Designing a nanobody against NusB

How does a binder cover exposed nonpolar side chains when charged groups lie among them and resist losing their water? That is the problem posed by this largely helical site on NusB, a transcription antitermination protein from an Oscillospiraceae bacterium. All structures and binding outcomes here come from computation, not measurement.

Target sequence: MAEKTITRREARELLLGLLFESEFRTDESYIEIYAASAEERLIPDDKYIKNAYYTIFEHKDKIDERIGKSANGWRADRLSKMSRSLLRLGAYEMMFESAIPFNVTINEVIELTKTYDDPKARTFINGVLNSMKSELEAEGVKKEERKK

Starting nanobody (VHH): QVQLVESGGGVVQTGDSLMLSCTVSGHTGGIKGYGWFRQTPRKQREFVAAIIVPILVRIYGNSVKGRFTVSRDNAKNMVYLRMNSLKPEDTAVYFCAVSVSKNYQFLDEGYYDYWGQGTQVTVSS

Predicted structure:
Amino acid sequence: MAEKTITRREARELLLGLLFESEFRTDESYIEIYAASAEERLIPDDKYIKNAYYTIFEHKDKIDERIGKSANGWRADRLSKMSRSLLRLGAYEMMFESAIPFNVTINEVIELTKTYDDPKARTFINGVLNSMKSELEAEGVKKEERKK
Amino acid sequence: QVQLVESGGGVVQTGDSLMLSCTVSGHTGGIKGYGWFRQTPRKQREFVAAIIVPILVRIYGNSVKGRFTVSRDNAKNMVYLRMNSLKPEDTAVYFCAVSVSKNYQFLDEGYYDYWGQGTQVTVSS
């Protein structure tokens, strides 16, 4: 069977699963979790998934600090595990993915939120990500122009 | 209106493997999570494993990590619990359960809306 090629939307969903799963496996390193979960869930060797997952955990304090600032002082450790995972994915893209427009990230995270989180979480997550966009823009962060 | 039927229990020896099955029928389109719990006499139900759909994240209780595997066959509406390296302390009635809630409190038996009748697993020393 030929190796599977996945869409960026599918890759985000698989990444969300890794982030959420890690919340329950706190006695294992994020490296161990990735290796085991990729095998168990047949996660393809996808550069977006692997790079995002490792970057999020390598910079977890910085990402959580941004989330807390953009959530008007709410601490990341007080969020539900699912909401925190969604916001970490969104923050990763906004802070580290120069080729992904802010509004694409917001839209994609909100679609994931519709599937995986409490309906009330949509308004909160949308607000946090829009605040984060504004803050990053004010700090001079620019995204590359969209191609296609 | 979801119905659950467990099967595959039995008497085995320490170190053996066993696979439990759970047939899920009825209005399955709203299911957000599948869980396995077990109960011994004098104890409350213990969380064993869960799968969250459609993302298929798998969560395990600390006492079974590395030994048990939960899986799902969506086409057959079946959930499985493969139990390896069984120990006498794994002796229990095993229940499958499902939830339609997005609150994702999989460790809490109150999260689950529908339960099977259970299947006995007995592990001899």

Numbering runs sequentially along each chain and follows no antibody scheme. Each candidate is made from the parent sequence, the best design so far.

1. What does L56G do in the binder's CDR2, where leucine only grazes the target's Arg41? Prediction: Binding is improved in the model, and L56G is carried forward. Glycine has just as little contact, but the binder's Arg58 gains a salt bridge to the target's Glu40. A more flexible backbone may let the loop settle into that pairing.

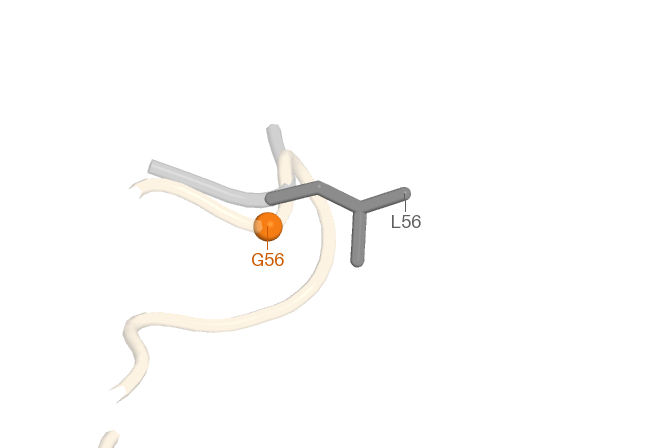
L56G, with the old side chain gray and the new residue orange; target residues, blue in other close-ups, are too distant to appear. The close-ups each come from a single predicted structure, whose polar contacts are dashed; only those that persist from model to model count as bonds in the text.

2. The binder's Ile55 rests against the target's Glu13, Gly17 and Tyr116. How does I55L fare? Prediction: Modelled binding is essentially unchanged, so the parent sequence stays. Leucine keeps Gly17 and Tyr116, and its backbone hydrogen-bonds to the target's Arg41. Packing lost at Glu13 and elsewhere may offset that bond.

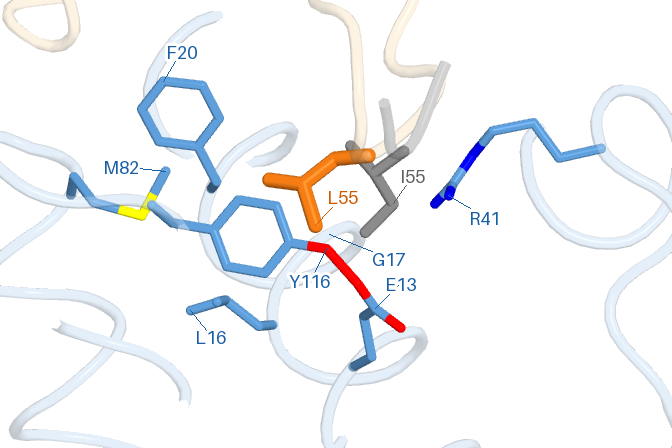
I55L among the target's Glu13, Gly17, Arg41 and Tyr116.

3. What follows from V57Y, given that this CDR2 valine sits against the target's Gly17 and Glu21? Prediction: Predicted affinity falls sharply, and the change is dropped. The model finds no reliable arrangement for the complex, so there are no new contacts to read. The space over this target helix is probably too tight for a tyrosine ring.

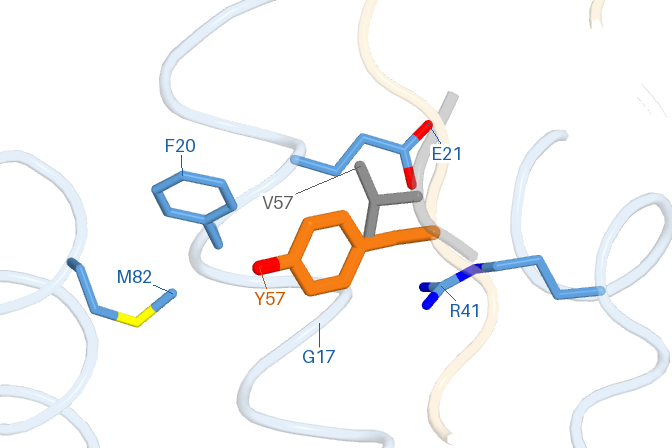
V57Y beside the target's Gly17, Phe20 and Glu21.

4. Lys32, in the binder's CDR1, has no lasting contact with the target. What is the effect of K32H? Prediction: The candidate is about as likely to bind, by the model, and is not kept. Histidine finds no steady partner either. The binder's Ile55 picks up the target's Leu16 while the binder's Phe106 leaves the target's Phe20, perhaps an even trade.

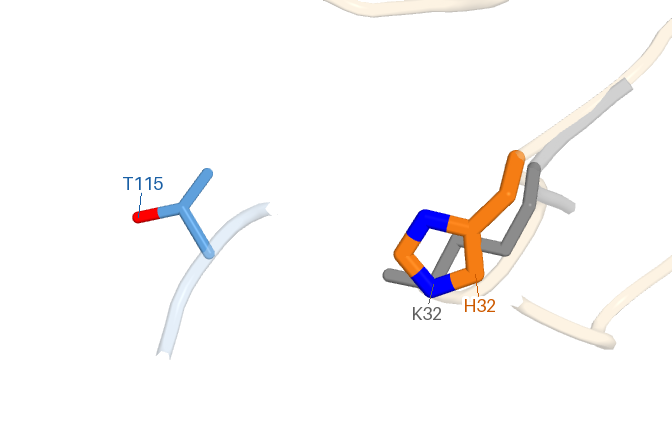
K32H shown with the target's Thr115.

5. In CDR3, the binder's Lys102 hydrogen-bonds to the target backbone at Lys114 and Thr115 and lies along Thr115, Tyr116 and Asp117. What happens with K102T? Prediction: Computed affinity holds roughly level, and lysine stays. Threonine touches Asp117 and bonds to the backbone of the target's Asp118, so a different hold on the same stretch seems to compensate.

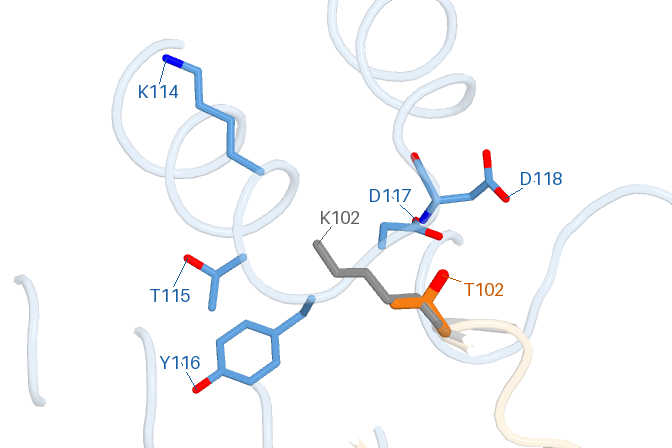
K102T alongside target residues Lys114 through Asp118.

6. How do V57I and F106Y act together, where the valine meets the target's Gly17 and Glu21 and the CDR3 phenylalanine meets its Phe20 and Phe24? Prediction: Predicted binding is reduced, and neither change is kept. Isoleucine adds a contact with Phe20, while tyrosine retains Phe20 but loses Phe24. Extra bulk at 57 or a hydroxyl near the aromatic patch could be responsible.

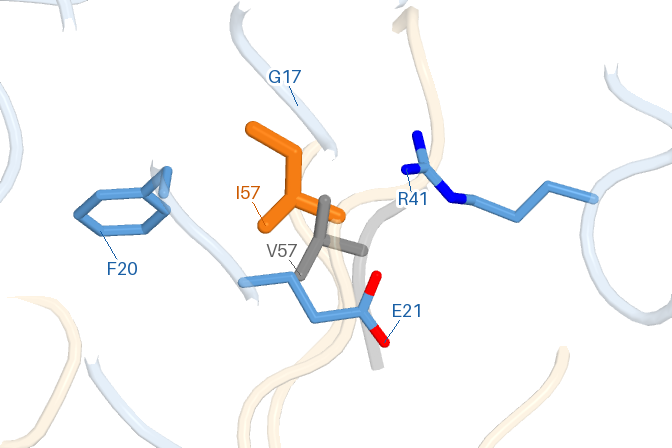
V57I near the target's Gly17, Phe20 and Glu21.

7. What comes of G56E with K102N? The glycine only brushes the target's Arg41, and the lysine runs along target residues Lys114 to Asp117. Prediction: This candidate is less likely to bind, by the model, and is set aside. Glutamate forms no salt bridge with Arg41. Asparagine touches the target's Tyr116 and Asp117, trading lysine's backbone bonds for one to Asp117. Either that trade or the loss of glycine's flexibility may be the cost.

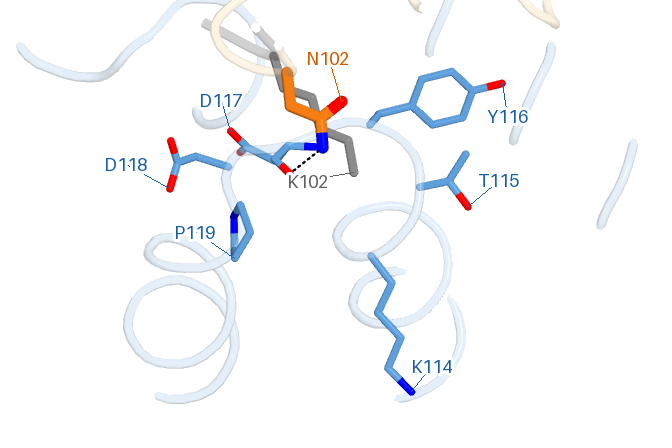
K102N next to target residues Lys114 through Pro119.

8. What about K32H with P54R, where the lysine has no regular partner and the CDR2 proline leans on the target's Tyr116? Prediction: Predicted affinity rises, and both changes enter the parent sequence. Arginine forms a salt bridge with the target's Glu13 and contacts its Thr115 and Tyr116, while histidine remains unengaged. The binder's Ile52 also reaches the target's Phe20. Since K32H alone makes little difference, the new charge pair is the likelier cause.

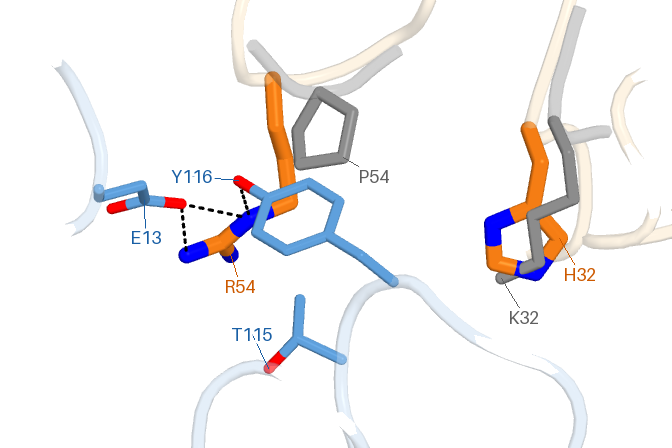
P54R and K32H with the target's Glu13, Thr115 and Tyr116.

9. With the binder's Ile52 against the target's Phe20, and the binder's Gly56 skimming the target's Arg41, what do I52Y and G56P bring? Prediction: Modelled binding is greatly reduced, and both are discarded. No dependable structure of the complex emerges, so contacts cannot explain the result. Tyrosine might crowd Phe20, or proline might forbid a loop shape that glycine allows.

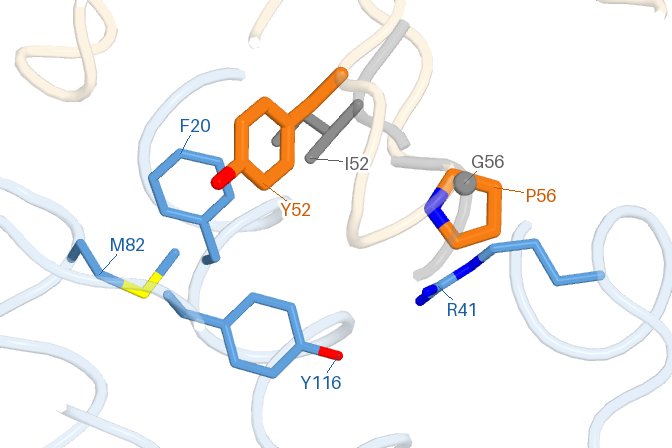
I52Y and G56P with the target's Phe20, Arg41, Met82 and Tyr116.

10. How does the binder respond to K102T plus Y104L? Its lysine holds target residues Lys114 to Asp117, and its tyrosine touches the target's Phe20, Met82 and Tyr116, hydrogen-bonding to the Tyr116 backbone. Prediction: The candidate is far less likely to bind, by the model, and the parent sequence stands. Threonine bonds to the Asp117 backbone, while leucine merely rests on Tyr116. K102T is tolerated in an earlier parent sequence, which points toward position 104 and its lost hydrogen bond.

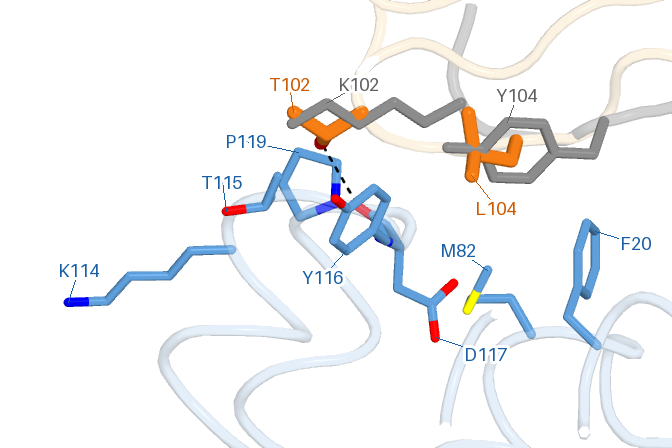
K102T and Y104L with the target's Phe20, Met82, Tyr116 and Asp117.

11. What does Y104V do alone, replacing that same tyrosine beside the target's Phe20, Met82 and Tyr116? Prediction: Computed affinity falls steeply, and the change is rejected. Valine still touches Met82 and Tyr116, but its side chain cannot hydrogen-bond, and the binder's Lys102 loses much of its hold. A polar link from position 104 may help keep CDR3 seated.

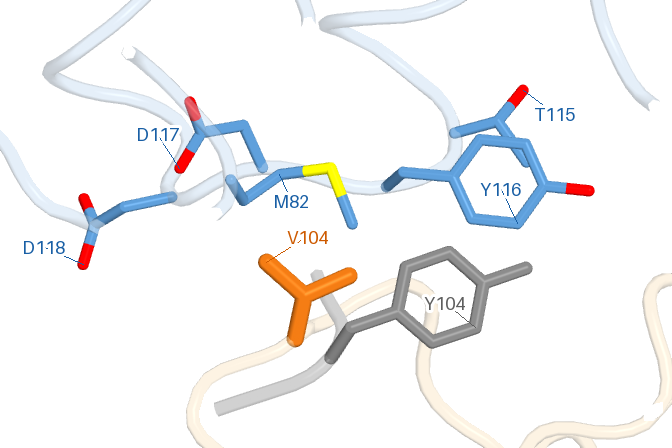
Y104V, with the old binder laid onto the new pose, near the target's Met82, Tyr116 and Asp117.

12. What results from I55L with Y104N? The isoleucine contacts the target's Glu13, Tyr116 and Arg41, and the tyrosine contacts its Phe20, Met82 and Tyr116. Prediction: Predicted binding is improved, and both changes are carried forward. Leucine lies against Glu13, Tyr116 and the target's Gly17. Asparagine touches Met82 and preserves the bond to the Tyr116 backbone, suggesting that this bond matters more than the ring. The binder's His32 and Leu107 now reach the target's Tyr116 and Phe24, respectively. Neither change is tested alone in this parent sequence, so the gain belongs to the pair.

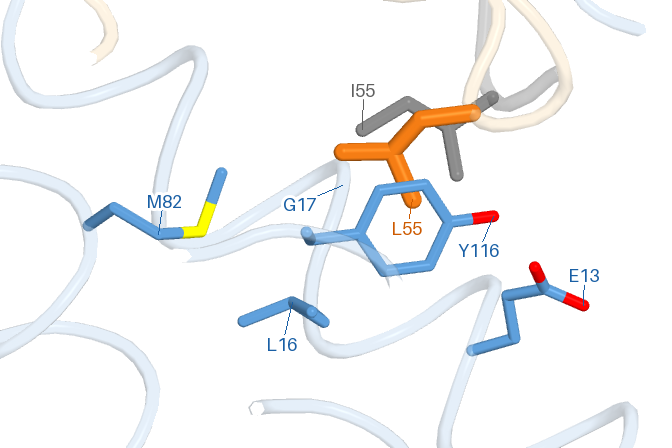
I55L amid the target's Glu13, Gly17, Met82 and Tyr116.

13. The binder's Phe106 now rests only on the target's Phe20. How does F106W compare? Prediction: The model rates the candidate more likely to bind, and it becomes the parent sequence. Tryptophan has the same partner, so the contacts alone do not explain the gain. Its broader ring may cover Phe20 more fully.

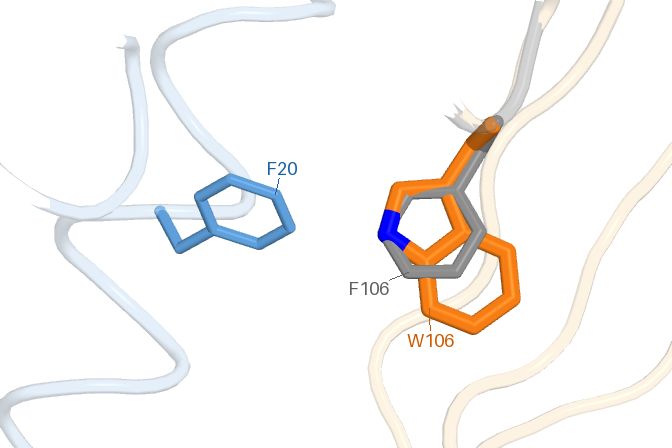
F106W beside the target's Phe20.

14. What happens when K102Y replaces the lysine that bonds to the target backbone at Lys114, Thr115 and Asp118? Prediction: Predicted affinity falls a long way, and lysine is retained. Tyrosine lies against the target's Asp118 and Pro119 without those bonds, and the binder's Asn104 shifts its hydrogen bond from the target's Tyr116 backbone to Asp117. The rigid ring probably displaces CDR3.

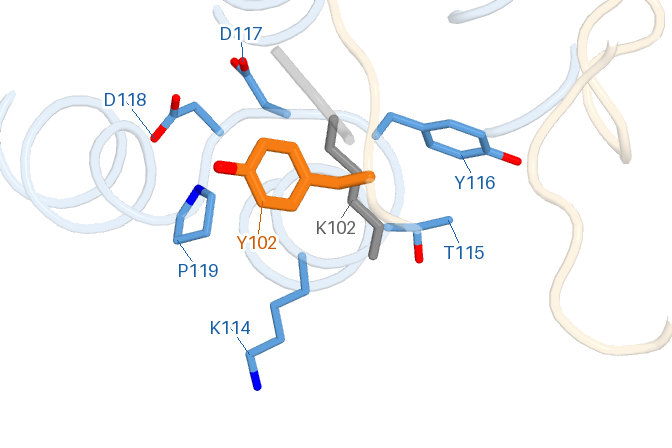
K102Y along target residues Lys114 through Pro119.

15. How do N104Y and W106L fare? Both old residues touch the target's Phe20, and the asparagine also meets its Met82 and bonds to its Tyr116 backbone. Prediction: Binding is reduced in the model, so neither is kept. Tyrosine contacts Phe20 and Met82 but makes no backbone bond this time, and leucine meets the target's Phe24 instead of Phe20. The missing bond, the missing tryptophan ring or both could account for it.

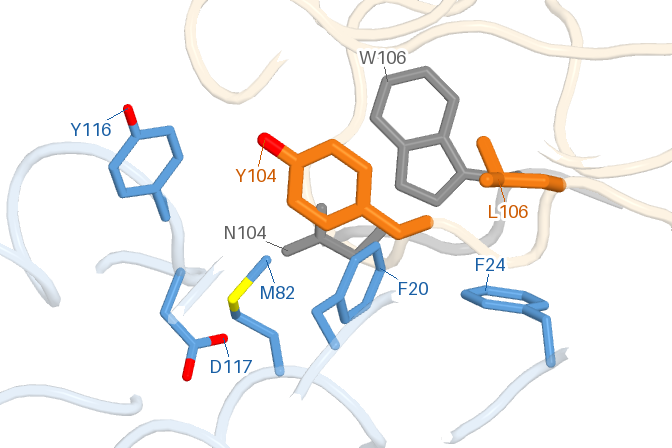
N104Y and W106L with the target's Phe20, Phe24, Met82 and Tyr116.

16. What do L55M and N103D do? The leucine touches the target's Glu13, Gly17 and Tyr116 and bonds through its backbone to Arg41, while the CDR3 asparagine scarcely reaches the target's Asp118. Prediction: Expected binding is about unchanged, leaving the parent sequence in place. Methionine exchanges Glu13 for the target's Leu16 and Phe20, and aspartate puts a negative charge near Asp118. Added packing and repulsion may cancel.

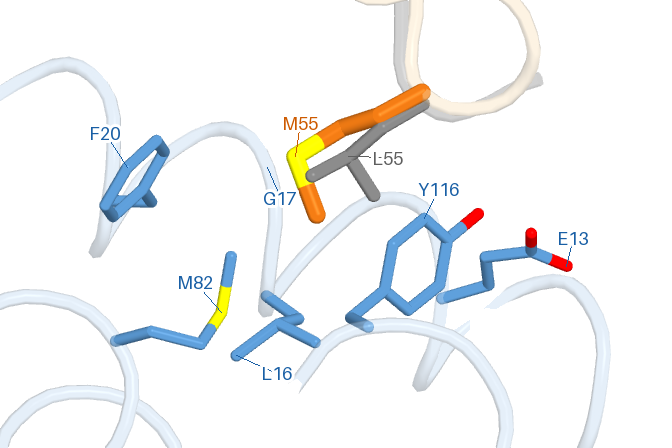
L55M among the target's Leu16, Gly17, Phe20 and Tyr116.

17. What of L55F and N103R, replacing the same leucine over the target's Gly17 and the asparagine near its Asp118? Prediction: Computed affinity falls markedly, and both changes are dropped. Arginine finds no stable partner. Phenylalanine adds the target's Leu16 and Met82 but loses the bond to its Arg41, and the salt bridge from the binder's Arg54 to the target's Glu13 disappears. The ring may wedge CDR2 out of place, though its effect is not isolated.

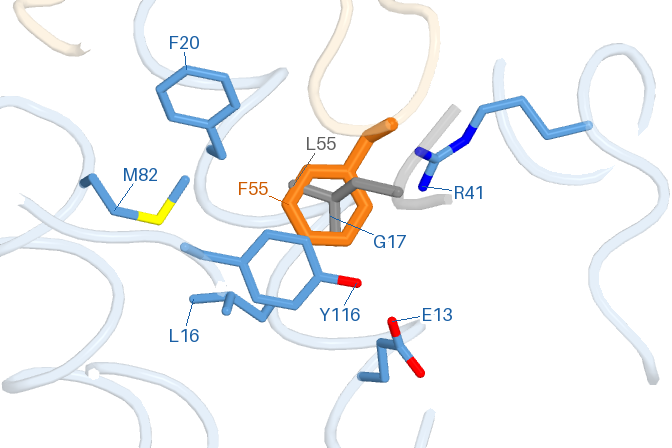
L55F with the target's Glu13, Leu16, Met82 and Tyr116.

The best design overall is candidate 13, which carries K32H, P54R, I55L, L56G, Y104N and F106W. Its predicted binding is far better than that of the starting nanobody, and its interface is modelled with confidence.

Final sequence: QVQLVESGGGVVQTGDSLMLSCTVSGHTGGIHGYGWFRQTPRKQREFVAAIIVRLGVRIYGNSVKGRFTVSRDNAKNMVYLRMNSLKPEDTAVYFCAVSVSKNNQWLDEGYYDYWGQGTQVTVSS

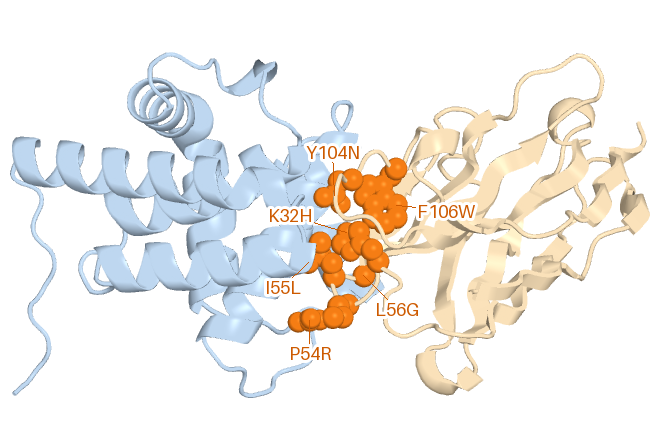
The final complex, with the target pale blue, the binder pale orange and side chains that differ from the start as orange spheres.

What does this target want from a binder? In CDR2, the predictions favor moderately sized nonpolar side chains flanked by positive charges. The binder's Leu55 and Val57 cover the target's Gly17, and its Ile52 and Ile59 meet the target's Phe20 and Phe24. Its Arg54 and Arg58 pair with the target's Glu13 and Glu40, with glycine preferred between them at 56.

In CDR3, the predictions favor hydrogen bonds to the target backbone from Lys114 to Asp118. Lysine at binder position 102 and asparagine at 104 supply them, and threonine alone is tolerated at 102. Tryptophan at 106 and leucine at 107 cover the target's Phe20 and Phe24.

The predictions disfavor tyrosine at binder positions 57 and 102, and aliphatic side chains at 104. Aromatic rings at 52 or 55 and proline or glutamate at 56 also look unpromising, though that evidence comes only from paired changes.